# Fitting a helical minibinder to a zebra mussel ATPase

A binder for this site faces a problem of mixed chemistry. The target, an ATPase from Dreissena polymorpha (possibly just one domain of it), presents helices on which leucine, isoleucine and alanine lie beside glutamate and arginine. Covering the oily surface means also accommodating the charges around it.

Target sequence: MSLKELGELLKEAHQTLDRAKEAGERVPKEAERTIVEALQTLETYIRAGEHRIESKAQLGEQRIESTALAWDKHIETKKQNAEHCLESKIKDKTQRIESHMQDGIMRIQQVDTKTAHENYERGVAGL

Starting binder, 63 residues with two helices: SMSREELRERAERVAERIQRLIPKLEREERRAGGGSRARQYRRIIALLRALRDALREVASALA

Here is the predicted structure of the unmutated complex.
Amino acid sequence: MSLKELGELLKEAHQTLDRAKEAGERVPKEAERTIVEALQTLETYIRAGEHRIESKAQLGEQRIESTALAWDKHIETKKQNAEHCLESKIKDKTQRIESHMQDGIMRIQQVDTKTAHENYERGVAGL
Amino acid sequence: SMSREELRERAERVAERIQRLIPKLEREERRAGGGSRARQYRRIIALLRALRDALREVASALA
Repeated sequence: MSLKELGELLKEAHQTLDRAKEAGERVPKEAERTIVEALQTLETYIRAGEHRIESKAQLGEQRIESTALAWDKHIETKKQNAEHCLESKIKDKTQRIESHMQDGIMRIQQVDTKTAHENYERGVAGL
Repeated sequence: SMSREELRERAERVAERIQRLIPKLEREERRAGGGSRARQYRRIIALLRALRDALREVASALA
């Protein structure tokens, strides 16, 4: 139910009473008193209801904002962790490639030394 | 500038709109169960009934 609709109804009731009095129409005194008292009391309830709705909406807005900020931070953290993980994998692969290249260079040097040694032994034996 | 008949019709229209609101509030009272919330609805409904009846009395006086 809309508090706005109720407020508009109360305003219309007040205006109707006022206009009848201004026009000189006889308005029953007990009915007039009832209308005025009911309007005052109902307006108090409407004001309280509007305040509760506004406060609830404000708290909800604060919660949504806090959740969005937390999610943004979470996403940024995940991005940074993924970047760090990728950098670590690249470094690890680079080091493995360098190790394999060093091992390969050493094996080639050993073969070259062996070949030179075998060539020297053949030349000496032929002599 | 409003005529007597226009004032009477307006009072009746507002009373009828209030009458249509009362069942909606009675449902909210039942959904609230017991306690202070239900009592608050009951007080609002009583005030609206009094307002409706008073507006109908004004309309009758203008007839």

Binding is never measured here: all structures and outcomes are computed predictions. Each mutant is made from the running best and compared with it. Substitutions are always in the binder, and the residues they contact belong to the target.

## 1. Leu51Tyr

Leu51, on the binder's second helix, rests against the target's Ile35 and Ala38. With tyrosine there, the predicted grip is far looser than before. The mutant finds no reliable placement, perhaps because a large ring tipped with a hydroxyl suits this nonpolar patch poorly.

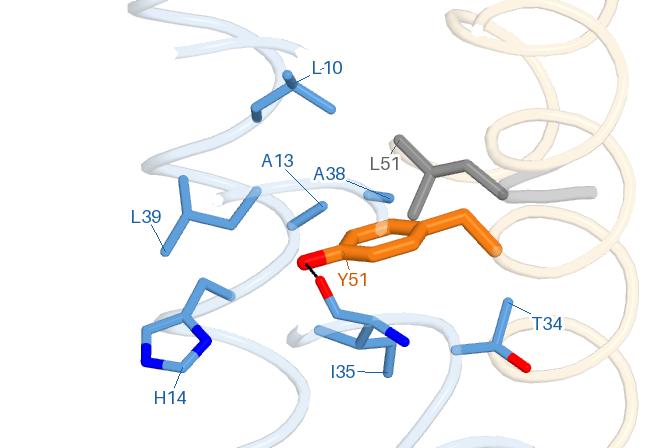
Leu51Tyr near target Ile35, Ala38 and Leu39, with the old side chain gray, the new one orange and the target's residues blue. Only one of the repeated predictions is pictured each time, with dashes for its possible hydrogen bonds; the text goes by what most predictions agree on, which may be fewer bonds.

## 2. Gln40Phe and Leu47Ala

Both positions lie on the second helix: Gln40 touches the target's Tyr45, while Leu47 spans Ala38, Thr41, Leu42 and Tyr45. This mutant is predicted to bind much worse, and its position on the target becomes uncertain. Alanine plausibly leaves a hollow where leucine sat, but the new phenylalanine could also be responsible.

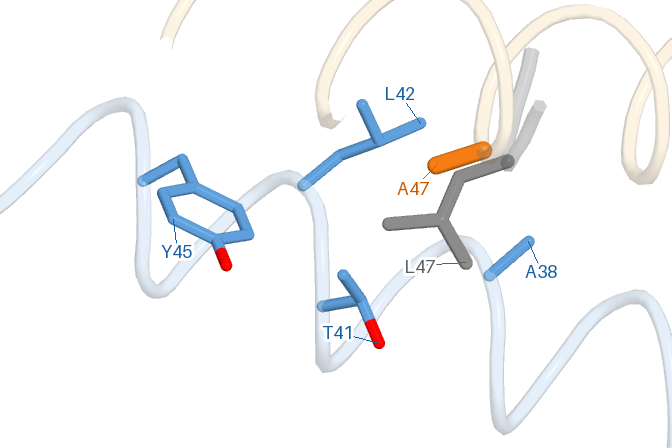
Leu47Ala with target Ala38, Thr41, Leu42 and Tyr45.

## 3. Arg17Leu

On the first helix, Arg17 lies against the target's Leu9 and forms a salt bridge with Glu12. Leucine seems to diminish predicted affinity sharply, leaving no trustworthy pose. It could still offer Leu9 a hydrocarbon surface, but it cannot pair with a carboxylate, so the missing charge is a likely cause.

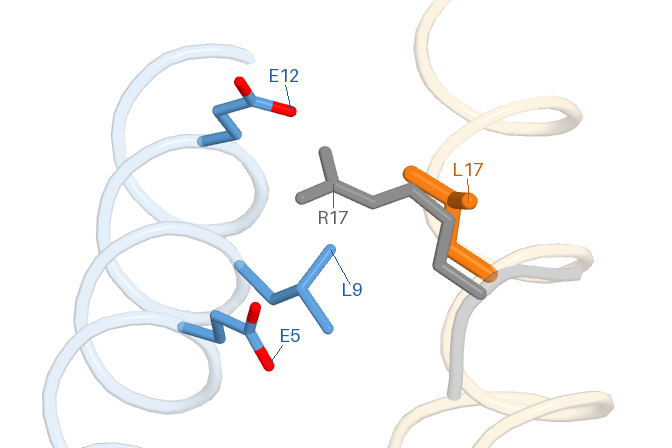
Arg17Leu with target Glu5, Leu9 and Glu12.

## 4. Leu51Phe

Phenylalanine replaces the leucine that meets the target's Ile35 and Ala38. The modelled grip is looser than before. The ring keeps those partners and reaches Leu9, Ala13, Leu39 and Leu42, while the binder's Ala50 picks up Leu9. Touching more residues need not mean fitting better: the ring may crowd the site. Its milder penalty suggests that tyrosine's hydroxyl adds a cost of its own.

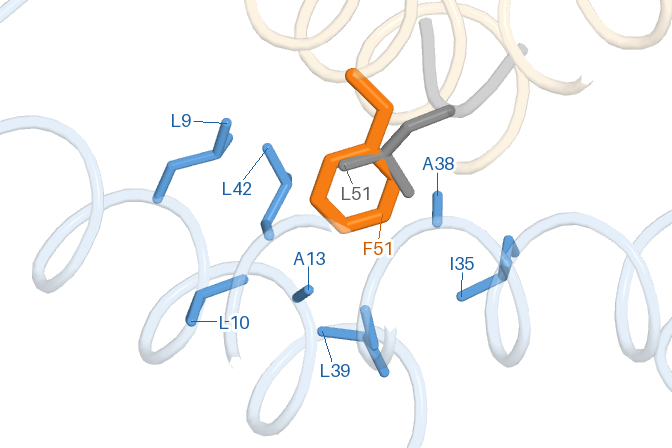
Leu51Phe among target Leu9, Ala13, Ile35, Ala38, Leu39 and Leu42.

## 5. Ala54Tyr

Ala54, on the second helix, nestles against the target's Ala31, Thr34 and Ile35. The tyrosine mutant is expected to bind far worse, and no convincing complex emerges. Where a methyl group already reaches the opposing helix, there is probably no room for a ring.

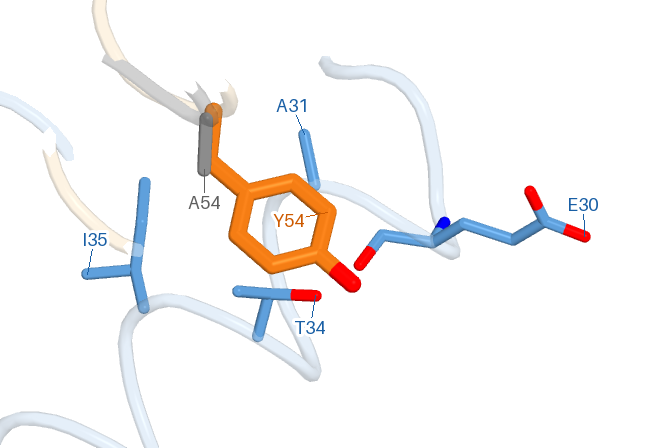
Ala54Tyr laid onto the earlier design's pose, beside target Ala31, Thr34 and Ile35.

## 6. Val14Phe

Val14, on the first helix, touches the target's Glu12. Phenylalanine appears to cut computed affinity severely. The binder shifts, bringing Phe14 to Glu37 and Thr41 and letting its Gln40 hydrogen-bond to the target's Glu25. These contacts belong to another arrangement, suggesting that the ring does not fit the original one.

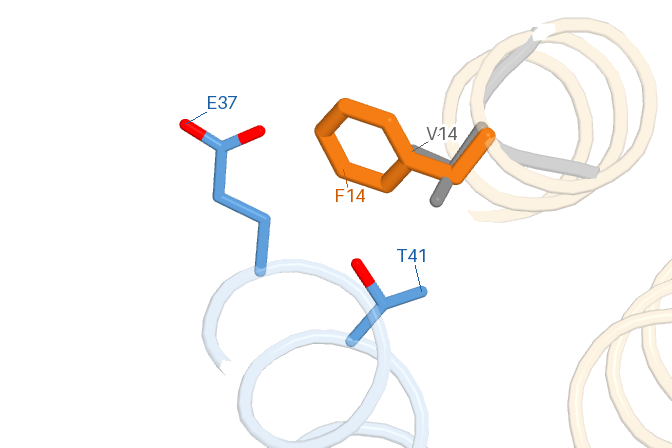
Val14Phe with target Glu37 and Thr41, the old binder laid onto the new pose.

## 7. Leu7Ile and Arg17Tyr

On the first helix, Leu7 meets the target's Arg19 and Ala20, and Arg17 meets Leu9 and Glu12. The double mutant's predicted hold is much looser. Neither new residue keeps a consistent contact with the target. Tyrosine, like leucine, removes the positive charge at position 17, although this mutant alone cannot apportion the blame.

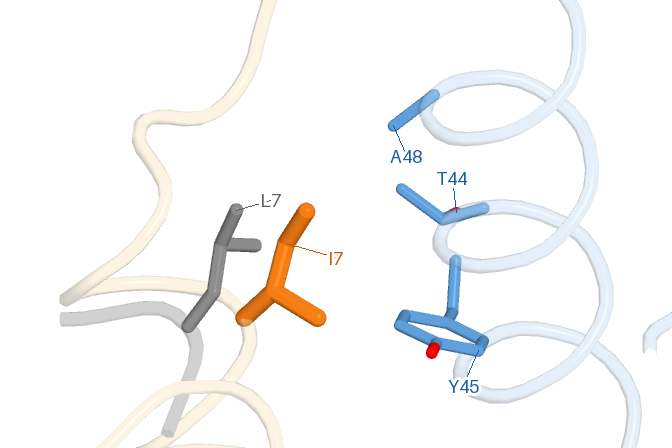
Leu7Ile near target Thr44, Tyr45 and Ala48, the old binder laid onto the new pose.

## 8. Leu25Met and Leu51Tyr

Leu25, on the first helix, touches the target's Met1, and Leu51 sits on Ile35 and Ala38. Together, the substitutions are predicted to make binding far worse, with no dependable pose. Leu51Tyr does the same by itself, so we learn little about methionine except that it offers no rescue.

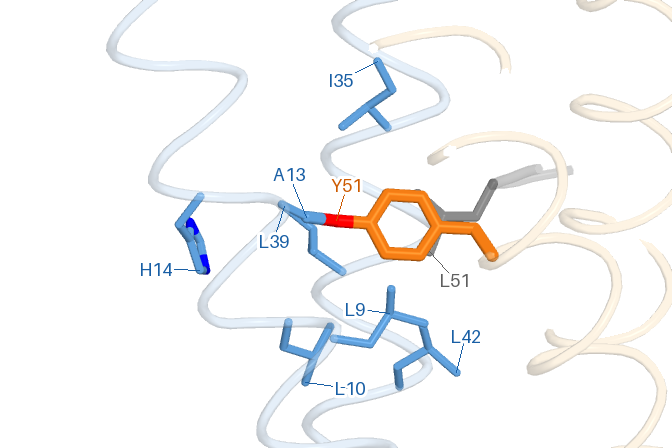
Leu51Tyr among target Leu9, Ala13, Ile35, Leu39 and Leu42.

## 9. Leu7Ile

Here the only substitution is at Leu7, the neighbor of the target's Arg19 and Ala20. Isoleucine seems to enhance predicted affinity, and this mutant becomes the running best. The partners are unchanged, so the contacts do not explain the gain; branching nearer the backbone may simply fit better. The result also points to Arg17Tyr as the problem in mutant 7.

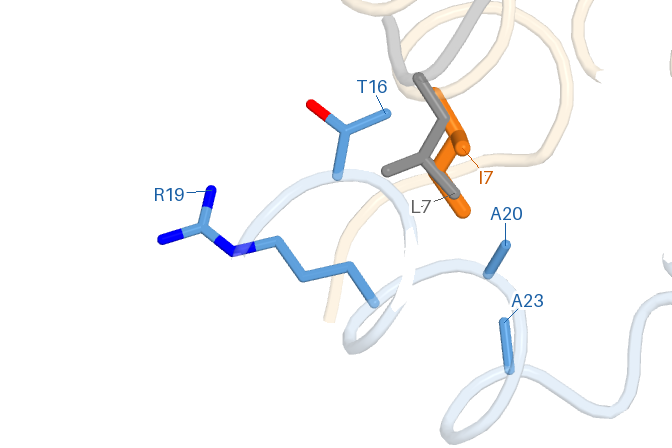
Leu7Ile with target Thr16, Arg19, Ala20 and Ala23.

## 10. Glu57Ala

Glu57, late in the second helix, leans on the target's Ala31. With alanine, the computed grip is far looser than before. Ala57 only grazes Pro28 and Ala31. Glutamate's methylene groups may supply useful packing, but that modest contact hardly accounts for so large a loss.

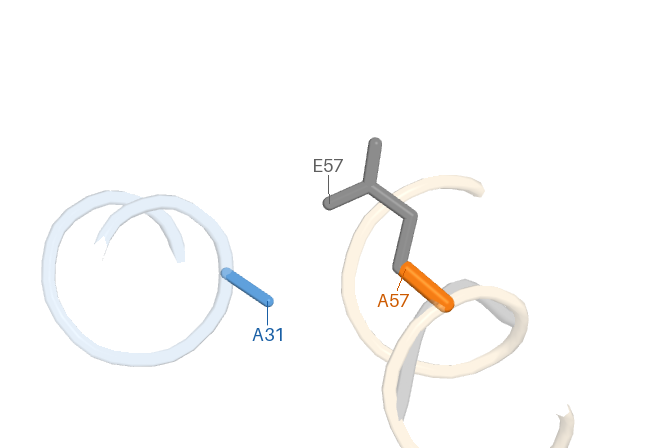
Glu57Ala beside target Ala31.

## 11. Ala54Tyr with Ile7 in place

Tyrosine again replaces the alanine facing the target's Ala31, Thr34 and Ile35, now in the binder carrying Ile7. The prediction is for much worse binding, once more without a credible pose. A better fit on the first helix apparently cannot offset crowding on the second.

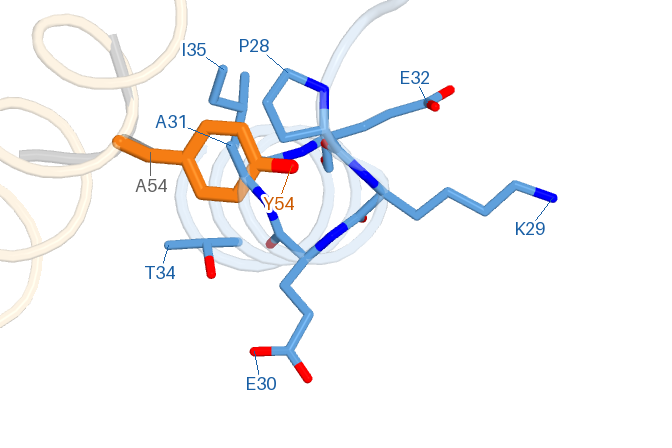
Ala54Tyr laid onto the earlier design's pose, near target Ala31, Thr34 and Ile35.

## 12. Val14Leu and Ala54Leu

In the running best, Val14 touches the target's Glu12 and Ala13, and Ala54 touches Ala31, Thr34 and Ile35. Leucine at both positions seems to lower modelled affinity greatly. The binder docks differently, with Leu14 on Glu37 and Thr41, and Leu54 on Met1, Leu6, Leu9 and Leu42. Either enlargement could be the cause, since each position has already proved intolerant of a ring.

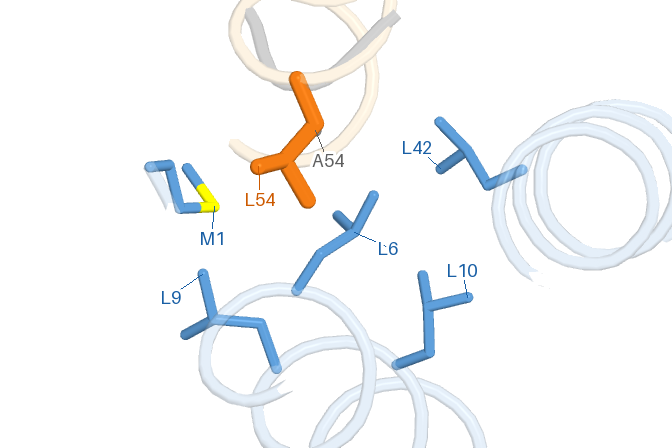
Ala54Leu with target Met1, Leu6, Leu9 and Leu42, the old binder laid onto the new pose.

## 13. Leu47Tyr

Leu47 covers the target's Ala38, Thr41, Leu42 and Tyr45. With tyrosine, the predicted grip is essentially no tighter or looser, and leucine stays. Tyr47 retains all those partners but Tyr45, while the binder's Leu51 loses a contact with Leu39. This position seems open enough for a ring to stand in for leucine.

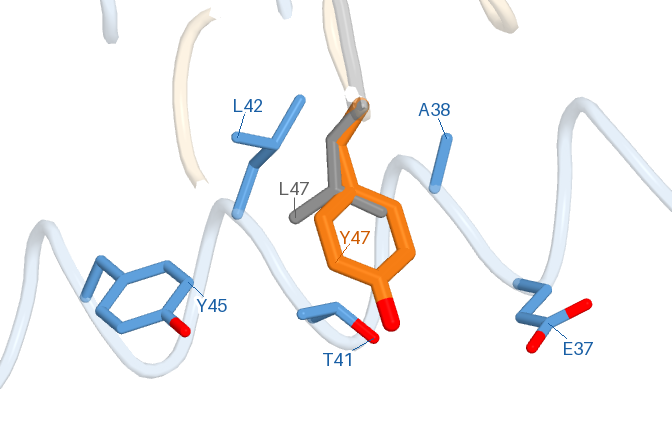
Leu47Tyr with target Ala38, Thr41, Leu42 and Tyr45.

## 14. Leu47Ser

The same leucine, spread over the target's Ala38, Thr41, Leu42 and Tyr45, now becomes serine. This mutant is expected to bind far worse. Ser47 reaches only Thr41 and Leu42; the binder's Arg43 also loses Tyr45, and its Leu51 loses Leu39. Taken with the tyrosine and alanine mutants, this suggests that position 47 needs hydrophobic bulk.

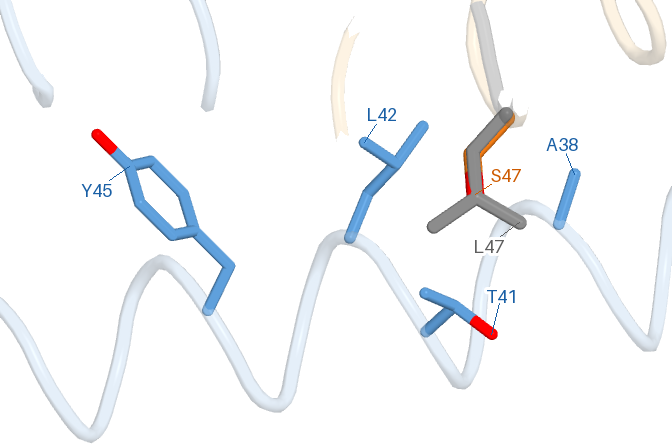
Leu47Ser with target Ala38, Thr41, Leu42 and Tyr45.

## 15. Met2Leu and Arg4Leu

Met2, in the binder's opening loop, touches the target's Arg19, and Arg4, on the first helix, forms a salt bridge with Glu25. The paired leucines appear to reduce predicted affinity steeply. The pose moves, leaving Leu2 brushing Thr44 and Leu4 brushing Ala48. The binder's Arg10, Val14 and Arg43 lose Thr16, Glu12 and Tyr45, respectively. Lost anchoring or a newly oily tip might be responsible, but neither substitution is isolated.

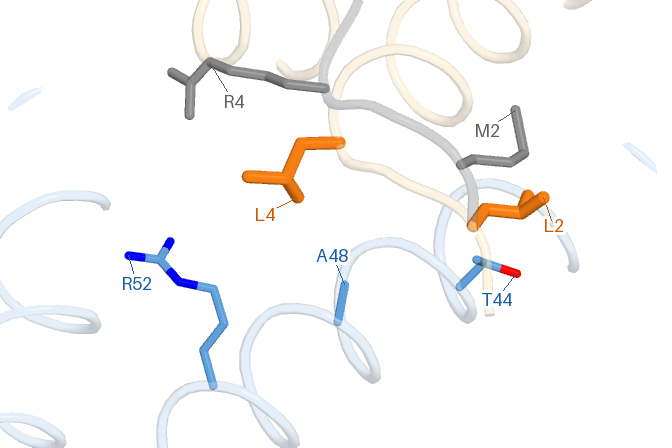
Arg4Leu and Met2Leu near target Thr44, Ala48 and Arg52, the old binder laid onto the new pose.

## 16. Ile18Leu and Leu21Val

On the first helix, Ile18 rests on the target's Leu9, while Leu21 only skims Met1 and Leu6. The mutant's modelled grip is about as tight as before, so neither substitution is kept. Leu18 still meets Leu9 and Val21 settles against Met1, although the binder's Leu25 loses Met1. This edge seems to tolerate modest reshaping of its aliphatic side chains.

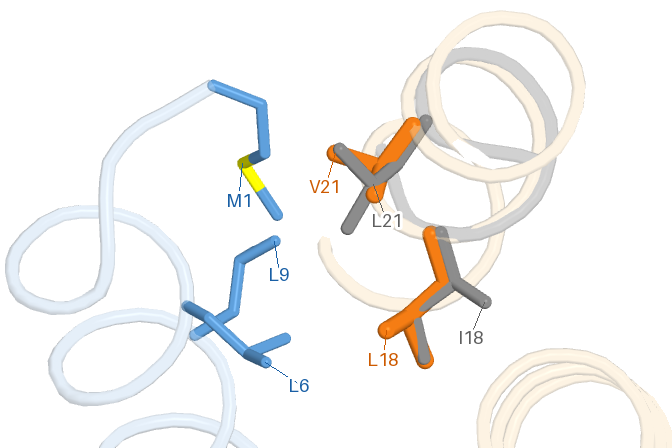
Leu21Val and Ile18Leu with target Met1, Leu6 and Leu9.

## 17. Arg10Tyr and Val14Ala

Arg10, on the first helix, touches the target's Thr16 and lies near the like-charged Arg19; Val14 contacts Glu12 and Ala13. The double mutant is predicted to bind much worse and has no well-defined placement. Any relief from charge repulsion may be outweighed by an awkward ring, by the loss of valine's packing, or by both.

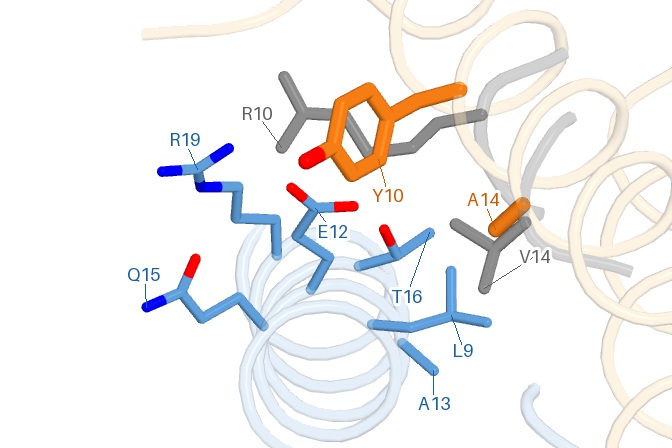
Arg10Tyr and Val14Ala near target Glu12, Ala13, Thr16 and Arg19.

## 18. Arg17Lys and Leu55Phe

Arg17 packs against the target's Leu9 and pairs with Glu12, while Leu55, on the second helix, touches Ile35. These substitutions seem to enhance computed affinity, and both enter the running best.

Lys17 preserves the salt bridge and lies along Leu9 and Glu12. Phe55 reaches Ala13 and Thr16 as well as Ile35, bridging the target's helices. The binder's Arg10 leaves Thr16 and the repulsive Arg19, and its Arg43 loses Tyr45. Fuller packing and less repulsion are plausible reasons, but neither substitution can be credited alone.

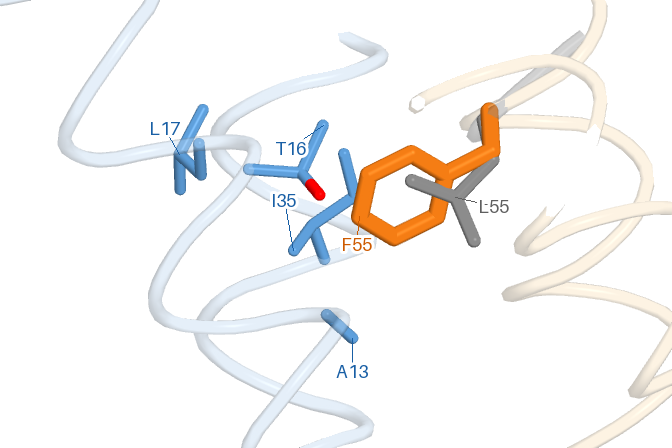
Leu55Phe with target Ala13, Thr16, Leu17 and Ile35.

## 19. Arg4Ala

Arg4 packs against the target's Glu25 and forms a salt bridge with it. With alanine, the predicted grip is roughly unchanged, and arginine is retained. Ala4 scarcely reaches Glu25, while the binder's Ile44 gains Leu42. This peripheral salt bridge appears dispensable, so its loss alone probably does not explain mutant 15.

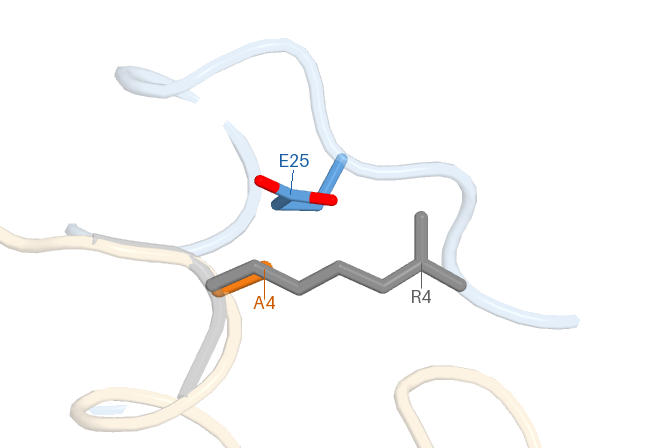
Arg4Ala beside target Glu25.

## What the target wants from a binder

The best design overall is mutant 18, carrying Leu7Ile, Arg17Lys and Leu55Phe. Its interface is modelled with confidence, and it is predicted to bind far better than the starting design.

Final sequence: SMSREEIRERAERVAEKIQRLIPKLEREERRAGGGSRARQYRRIIALLRALRDAFREVASALA

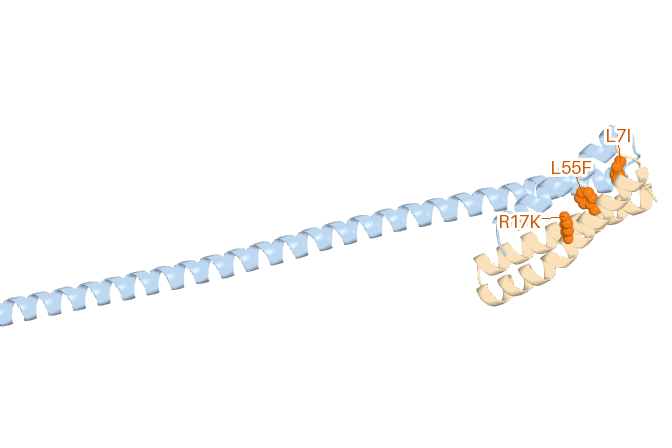
The whole final complex, with the target pale blue, the binder pale orange and the side chains that differ from the start as orange spheres.

The predictions favor a second helix with hydrophobic side chains sized to their places. Position 47 needs bulk, leucine or tyrosine, over the target's Ala38, Thr41 and Leu42. Position 51 prefers leucine against Ile35, Ala38 and Leu39, and position 54 a small alanine against Ala31, Thr34 and Ile35. Phenylalanine at 55 fits between Ala13, Thr16 and Ile35, though it is only tested alongside Lys17. Glutamate is favored over alanine at 57, near Pro28 and Ala31.

On the first helix, the predictions favor isoleucine at 7 against the target's Ala20, compact valine at 14 beside Glu12 and Ala13, and a positive side chain at 17 that both covers Leu9 and pairs with Glu12. The salt bridge to Glu25 appears optional, and the aliphatic residues at 18 and 21 allow some latitude.

The changes to avoid, on these predictions, are rings at binder positions 14, 51 and 54, a small side chain at 47 or 57, and loss of the positive charge at 17.